# Side-chain choices in a minibinder for an Rrf2 family protein

Target, an Rrf2 family protein from Paenibacillaceae: MKKAKHTCPSNSKAFGLALQALVFMSNSSNRYPSNNIADQLCSEATLIRRILAKLAQENILEVREGRDGGYRMKQPPESVTLADIYLSLQTEASLCEGMLDSTGDHSFGMQMHDMFNDITGEINHSVLEILRKYTIADMAKRMSPIMEN

Starting minibinder, 75 residues: SPADARQARLDAMGDGLWQDFLALEAAGYGPAERRRRFTDIYNQFSALIDEFFVKGLSAERAEAQLDEAIRRFNQ

A model of the two together, with the target as the first chain:
Amino acid sequence: MKKAKHTCPSNSKAFGLALQALVFMSNSSNRYPSNNIADQLCSEATLIRRILAKLAQENILEVREGRDGGYRMKQPPESVTLADIYLSLQTEASLCEGMLDSTGDHSFGMQMHDMFNDITGEINHSVLEILRKYTIADMAKRMSPIMEN
Amino acid sequence: SPADARQARLDAMGDGLWQDFLALEAAGYGPAERRRRFTDIYNQFSALIDEFFVKGLSAERAEAQLDEAIRRFNQ
Repeated sequence: MKKAKHTCPSNSKAFGLALQALVFMSNSSNRYPSNNIADQLCSEATLIRRILAKLAQENILEVREGRDGGYRMKQPPESVTLADIYLSLQTEASLCEGMLDSTGDHSFGMQMHDMFNDITGEINHSVLEILRKYTIADMAKRMSPIMEN
Repeated sequence: SPADARQARLDAMGDGLWQDFLALEAAGYGPAERRRRFTDIYNQFSALIDEFFVKGLSAERAEAQLDEAIRRFNQ
């Protein structure tokens, strides 16, 4: 039986950490090893490594070995939407899984499951529509007024 | 196999970073320069370990070497 790691609250935290890491990296062409990013975010290095590796596998980041190695954005920040990140981390699957898992194997439960499938589909579509409106560059711009001080 | 060859290549790179650390320990650098050079080795180890994760390869050896380097540097 498959472990239900994609239903873990950490998937929502992973999305938030990914956005922060990408905003941090978006202002520079530098490469950052995962430990540097983890330190910047005050987060655990193993979790950050898993997030960054997933983003690299999904072609949002590139990783290079060596002295100047580490992660950097593969795509311009202006072209990476929050929806791209949400999908890359499979956050969508964990958002509604609790509703779908609550239904039983009897007639009433199966009818509710079908209805929950429709509702969760609409929820996920709406979430994606909102997230598509924002890019990593948009988030980075909102940070700039604070840093001017 | 190609995966075994990639693993061996990355292991050899880790062994090279370990040798760089041993050379740093043997050197007579002052504290500030010693820390700067260790920071560079530390960053290179971290980048190498990230490569293992992205390629789905075992990082156990490099992680162990890095942990030991950190422990000895902090003595």

The target site combined a polar patch (S34, N35, N36), a basic helix face (R49, R50), a largely nonpolar surface (A53, V63, Y71) and a loop carrying E65 and R67. The binder met it mainly through helix 2.

All structures and changes in binding here were computed from modelled interfaces, and none was measured. Each variant was built on, and compared with, the best design so far, called the template.

## 1. D to K at position 50

In binder helix 2, D50 hydrogen-bonded to the side chain and backbone of target S34 and rested against target Y71. Predicted affinity was lower with lysine. No reliable pose emerged, perhaps because lysine cannot accept hydrogen bonds as aspartate does.

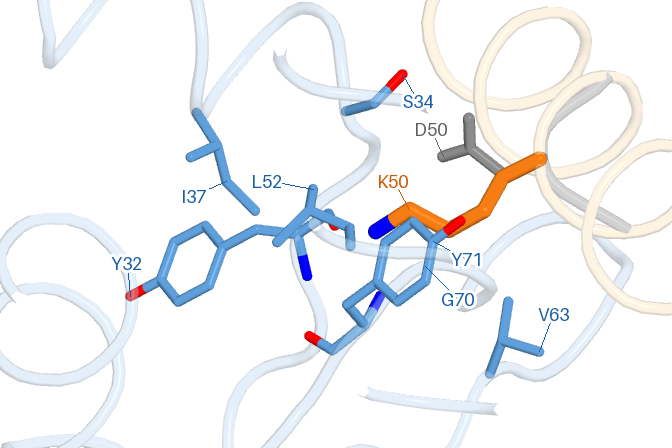
D (gray) to K (orange) at position 50, overlaid on the template's pose, with target residues including S34 and Y71 in blue. Only one of the repeated predictions is pictured each time, with dashes for its possible hydrogen bonds; the text follows the consensus of the predictions, so the two can differ.

## 2. M to E at position 13

M13, in binder helix 1, had no steady target contact. The mutation was predicted to be harmful, and the binder's placement became uncertain. Repulsion from target E65 is one possible cause.

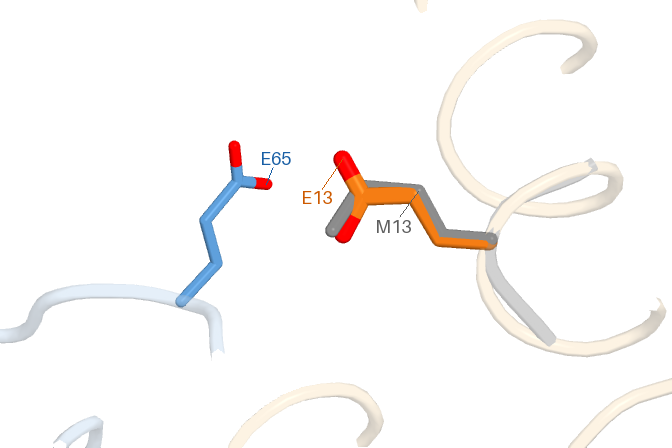
M to E at position 13, overlaid on the template's pose, with target E65.

## 3. R to I at position 9, D to N at position 50

Binder R9, in helix 1, formed a salt bridge with target E65, while D50 held target S34. The pair gave a predicted loss, with no dependable pose. Removing either charge could have been responsible.

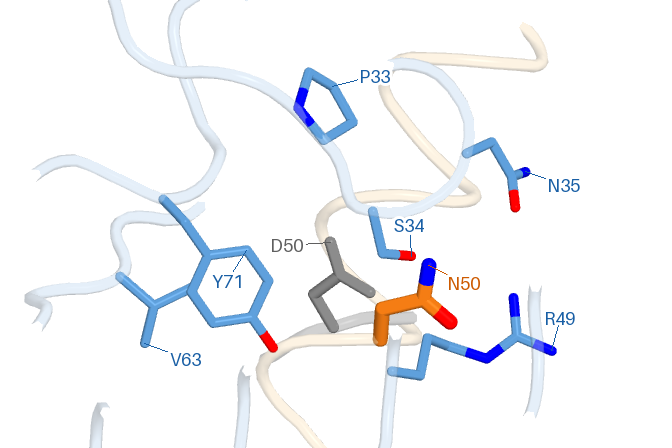
D to N at position 50, overlaid on the template's pose, with target S34, R49 and Y71.

## 4. D to F at position 50

An aromatic ring replaced the binder aspartate that bonded to target S34. Predicted affinity was lower, and the pose was unresolved. As with lysine, the missing hydrogen-bond acceptors probably mattered.

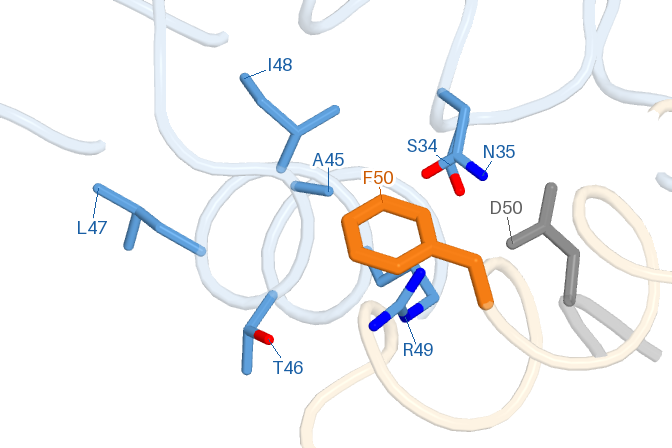
D to F at position 50, overlaid on the template's pose, with target S34, N35 and R49.

## 5. R to I at position 9, Y to L at position 42

Binder R9 paired with target E65, and Y42, in helix 2, hydrogen-bonded to target N35. Replacing both was predicted to be harmful. The complex could not be modelled reliably, although neither aliphatic side chain could have kept those polar interactions.

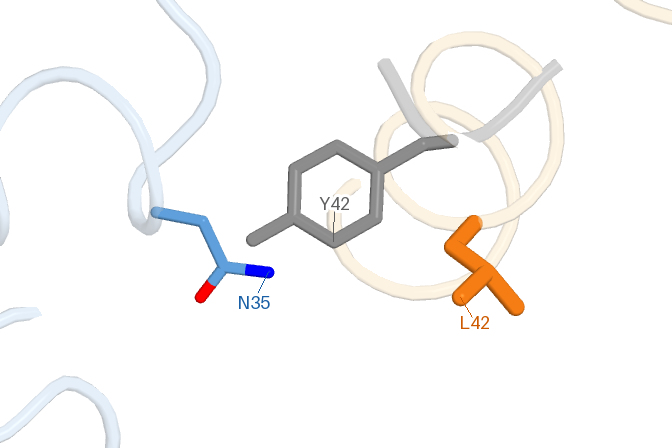
Y to L at position 42, overlaid on the template's pose, with target N35.

## 6. R to L at position 9, D to M at position 50

The binder's partners for target E65 and S34 both became nonpolar. A predicted loss followed, without a trustworthy pose. This fitted a need for D50, though the two effects were not separated.

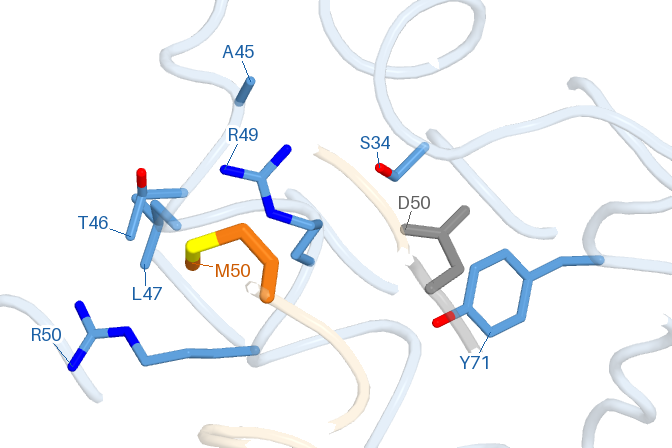
D to M at position 50, overlaid on the template's pose, with target S34, R49 and Y71.

## 7. Y to E at position 42, F to Y at position 53

Binder Y42 bonded to target N35, and F53, further along helix 2, lay against target R49. Predicted affinity was much higher, and this variant became the template.

Y53 contacted both target R49 and R50, while E42 only grazed target N35. The binder's V54 backbone gained a hydrogen bond to target Q57, and its N43 lost one to target N36. Broader aromatic packing against the arginines may have helped, but neither mutation was tested alone.

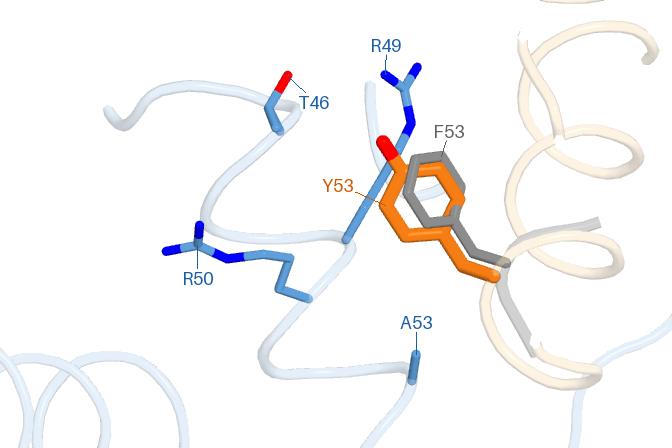
F to Y at position 53, with target R49 and R50.

## 8. Y to E at position 53, L to F at position 66

Binder Y53 covered target R49 and R50, while L66, in helix 3, brushed target N35. The predicted loss was large, and no pose was convincing. Glutamate may be a poor substitute for a ring even beside arginines, though F66 could share the blame.

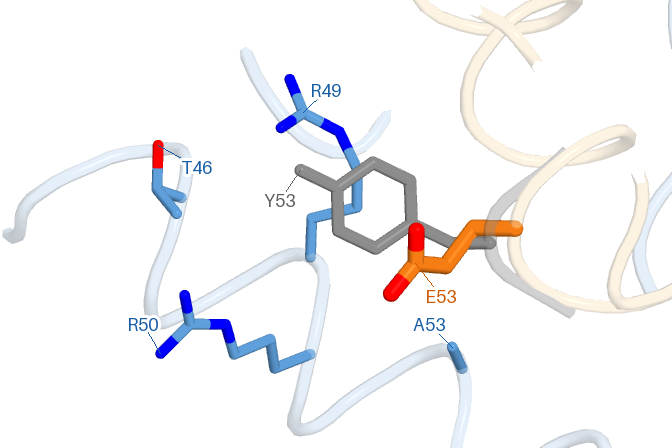
Y to E at position 53, with target R49 and R50.

## 9. V to R at position 54

V54, in binder helix 2, nestled among target A53, A56, V63 and Y71. Arginine was predicted to be very harmful. The binder had no reliable placement, probably because a long, charged side chain suits this nonpolar surface poorly.

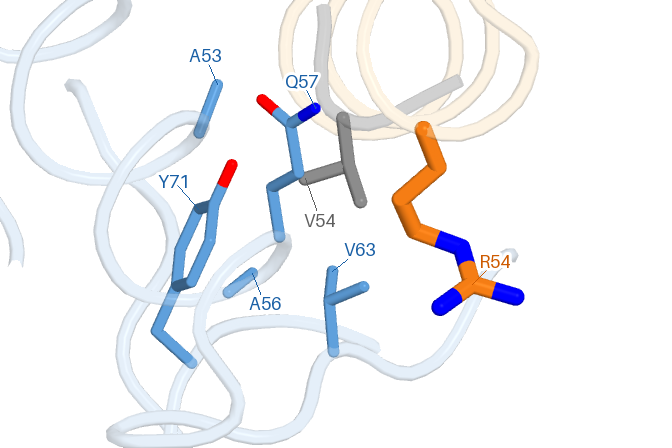
V to R at position 54, with target A53, A56, V63 and Y71.

## 10. E to F at position 63

E63, in binder helix 3, made only glancing contact with target R49. Predicted affinity was far lower, with an uncertain pose. So light a contact does not explain a change of this size.

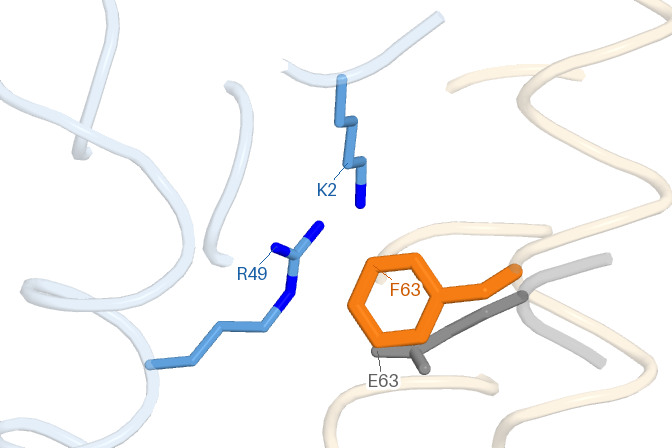
E to F at position 63, with target K2 and R49.

## 11. Q to E at position 44, Y to A at position 53

In binder helix 2, Q44 lay against target G66 and R67, and Y53 against target R49 and R50. The mutations brought a large predicted loss and no dependable pose. Removing the ring was again a plausible cause, and again not isolated.

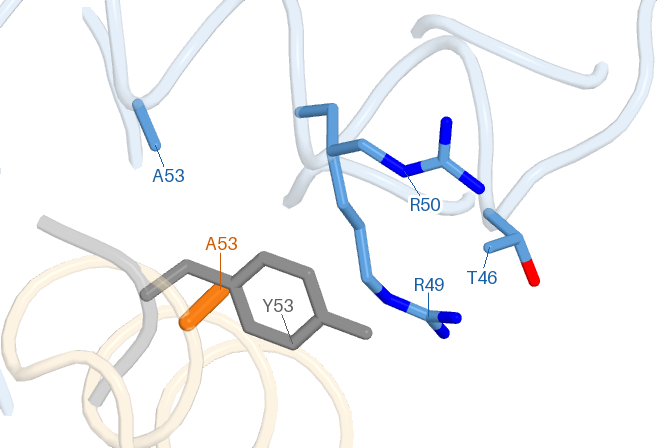
Y to A at position 53, with target R49 and R50.

## 12. L to Y at position 66

Binder L66 only just reached target N35. Tyrosine was predicted to be helpful and joined the template. It lightly touched target N35 and R49, and the starting salt bridge between binder R9 and target E65 reappeared. The benefit may have come indirectly, through a small shift in how the binder sat.

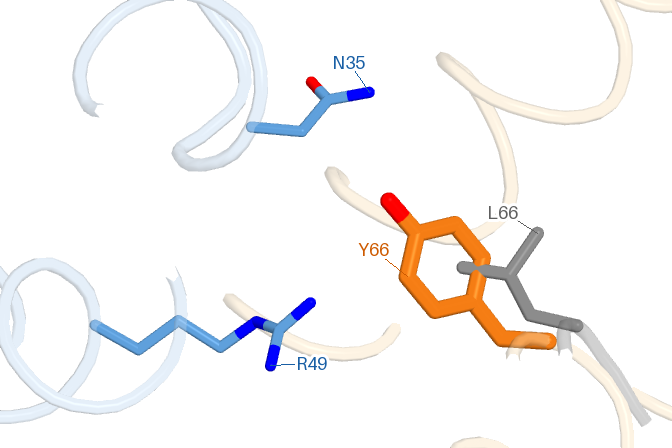
L to Y at position 66, with target N35 and R49.

## 13. G to E at position 56

G56 sat in a binder loop without a consistent target partner. The mutation was predicted to be harmless but brought no gain and was not kept. E56 grazed target Q57, and binder S46 lost a hydrogen bond to target S34. This edge position apparently had room for a side chain.

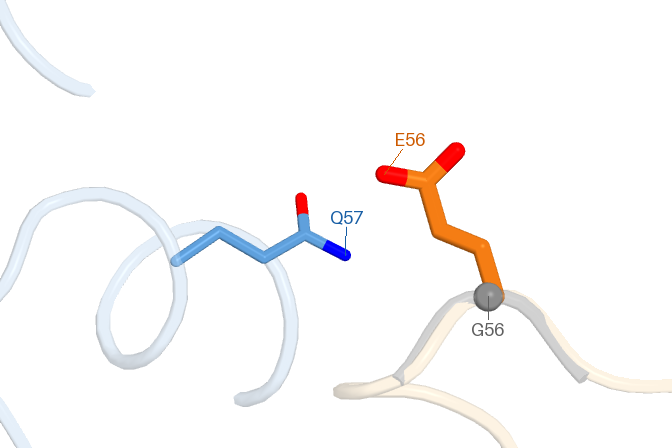
G to E at position 56, with target Q57.

## 14. Y to E at position 66

Binder Y66 skimmed target N35 and R49. With glutamate, predicted affinity was lower. E66 formed a salt bridge with target R49, to which binder S46 also gained a hydrogen bond, but the binder's Y53 backbone lost its bond to target Q57. A new charge pair may not repay what is disturbed elsewhere.

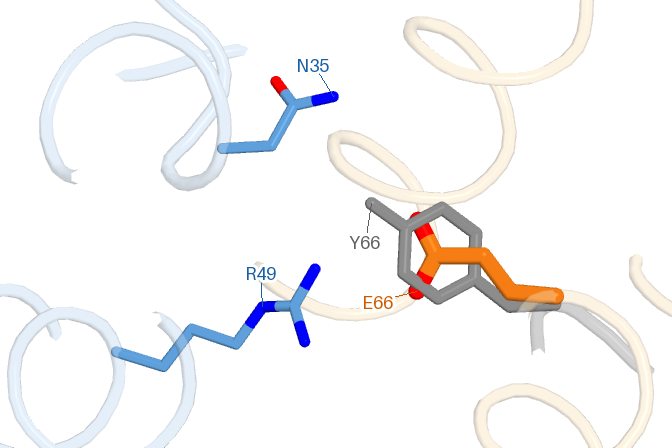
Y to E at position 66, with target N35 and R49.

## 15. E to V at position 51, Y to W at position 53, K to N at position 55

In binder helix 2, E51 sat near the like-charged target E65, Y53 lay on target R49 and R50, and K55 had no steady contact. The result was a predicted gain, and all three mutations entered the template.

V51 packed against target V63, R64 and E65, W53 kept both arginine contacts, and N55 stayed unengaged. Trading charge repulsion for packing is a likely explanation, although no single mutation can be credited.

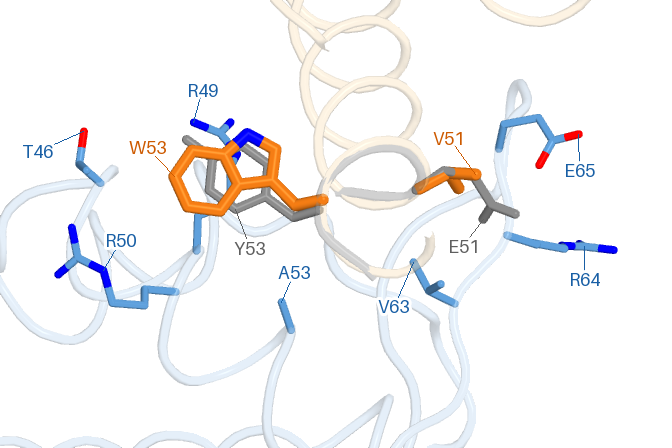
Y to W at position 53 and E to V at position 51, with target R49, R50, V63, R64 and E65.

## 16. S to D at position 46, W to F at position 53

S46, in binder helix 2, hydrogen-bonded to target S34, N35 and R49, while W53 spanned target R49 and R50. Together the mutations were predicted to be harmful. D46 remained well bonded and added a salt bridge to target R49, but F53 missed target R50, and binder N43 lost its bond to target N35. Those losses may have outweighed the bridge.

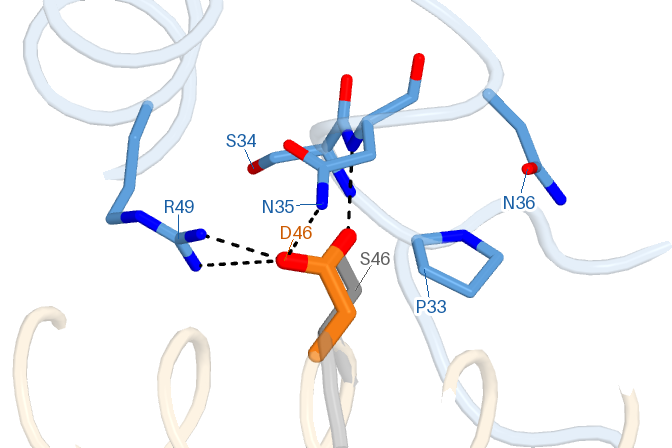
S to D at position 46, with target S34, N35 and R49.

## 17. N to S at position 43, D to N at position 50

Binder N43 bonded to target N35, and D50 by now joined its hold on target S34 with a salt bridge to target R49. Predicted affinity was much lower, and the pose was unreliable. Neutral asparagine cannot form that bridge, though shortening residue 43 may also have contributed.

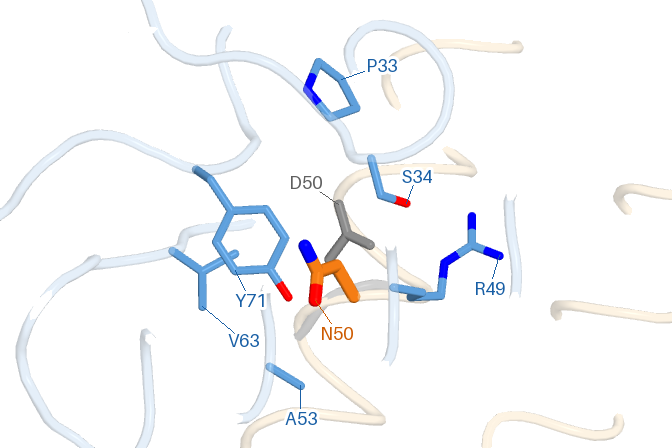
D to N at position 50, overlaid on the template's pose, with target S34, R49 and Y71.

## 18. S to N at position 46, A to V at position 47

Binder S46 bonded to target S34, N35 and R49, and A47 fitted against target P33 and G69. A large predicted loss resulted. N46 kept a hydrogen bond only to target R49. V47 added contacts with target E65 and G70, but binder Q44 and V51 parted from target G66 and R64, respectively. The extra bulk may have unseated the helix.

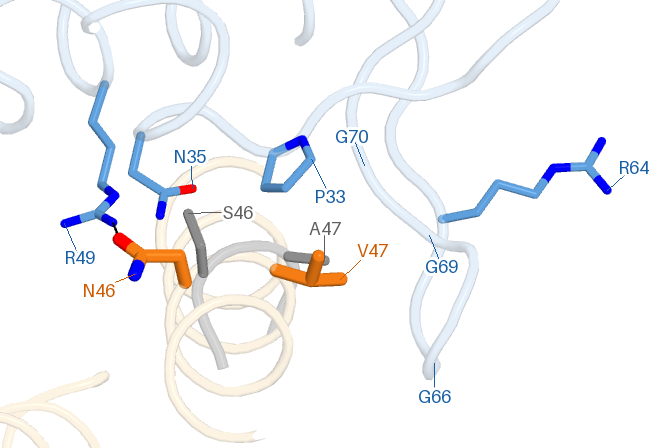
A to V at position 47 and S to N at position 46, with target P33, N35, R49 and G69.

## 19. R to V at position 9, E to K at position 42, N to G at position 43

Binder R9 paired with target E65, while E42 brushed target N35 and N43 hydrogen-bonded to it. Predicted affinity was lower. V9 had no steady contact, K42 still grazed target N35, and G43 just reached target P33. The lost polar bonds, or glycine's weak helix preference, could account for this.

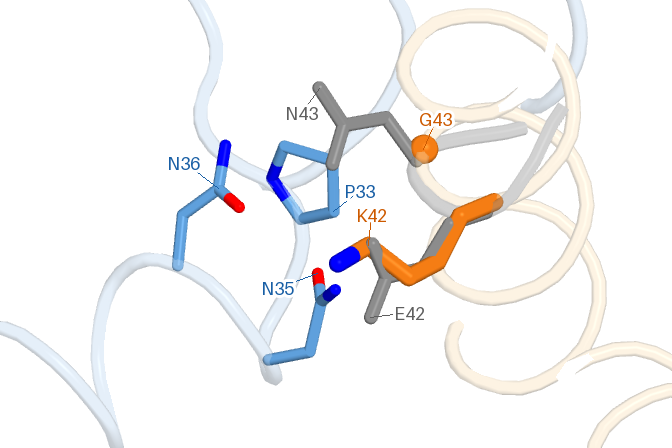
N to G at position 43 and E to K at position 42, with target P33, N35 and N36.

## What this target wants from a binder

Variant 15, which also carried the mutations of variants 7 and 12, was best overall, with far higher predicted affinity than the start.

Final sequence: SPADARQARLDAMGDGLWQDFLALEAAGYGPAERRRRFTDIENQFSALIDVFWVNGLSAERAEAQYDEAIRRFNQ

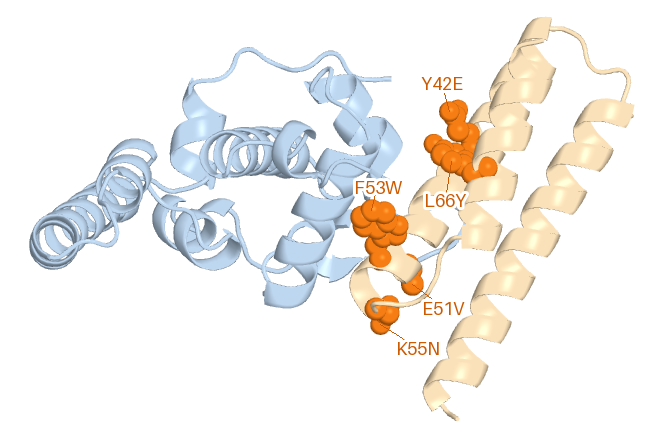
The final complex, with the target pale blue, the binder pale orange and side chains that differ from the start as orange spheres.

The predictions favor an interface carried by binder helix 2. At its polar center, D50 engages target S34 and R49, and every variant replacing it gave a predicted loss. Small residues beside it, S46 and A47, appear to let the helix sit close, while N43 bonds to target N35.

They also favor compact nonpolar residues at binder positions 51 and 54, against target V63, and an aromatic ring at 53 that reaches both target R49 and R50. Around the edge, binder R9 and D40 pair with target E65 and R67, respectively, and the binder's M13, E63 and Y66 were preferred to the alternatives tried.

The changes to avoid in the binder are losing the carboxylate at 50, placing a long charged residue at 54 and, judging from combined mutations, removing the ring at 53 or enlarging 46 and 47. An added salt bridge to target R49 did not guarantee a predicted gain.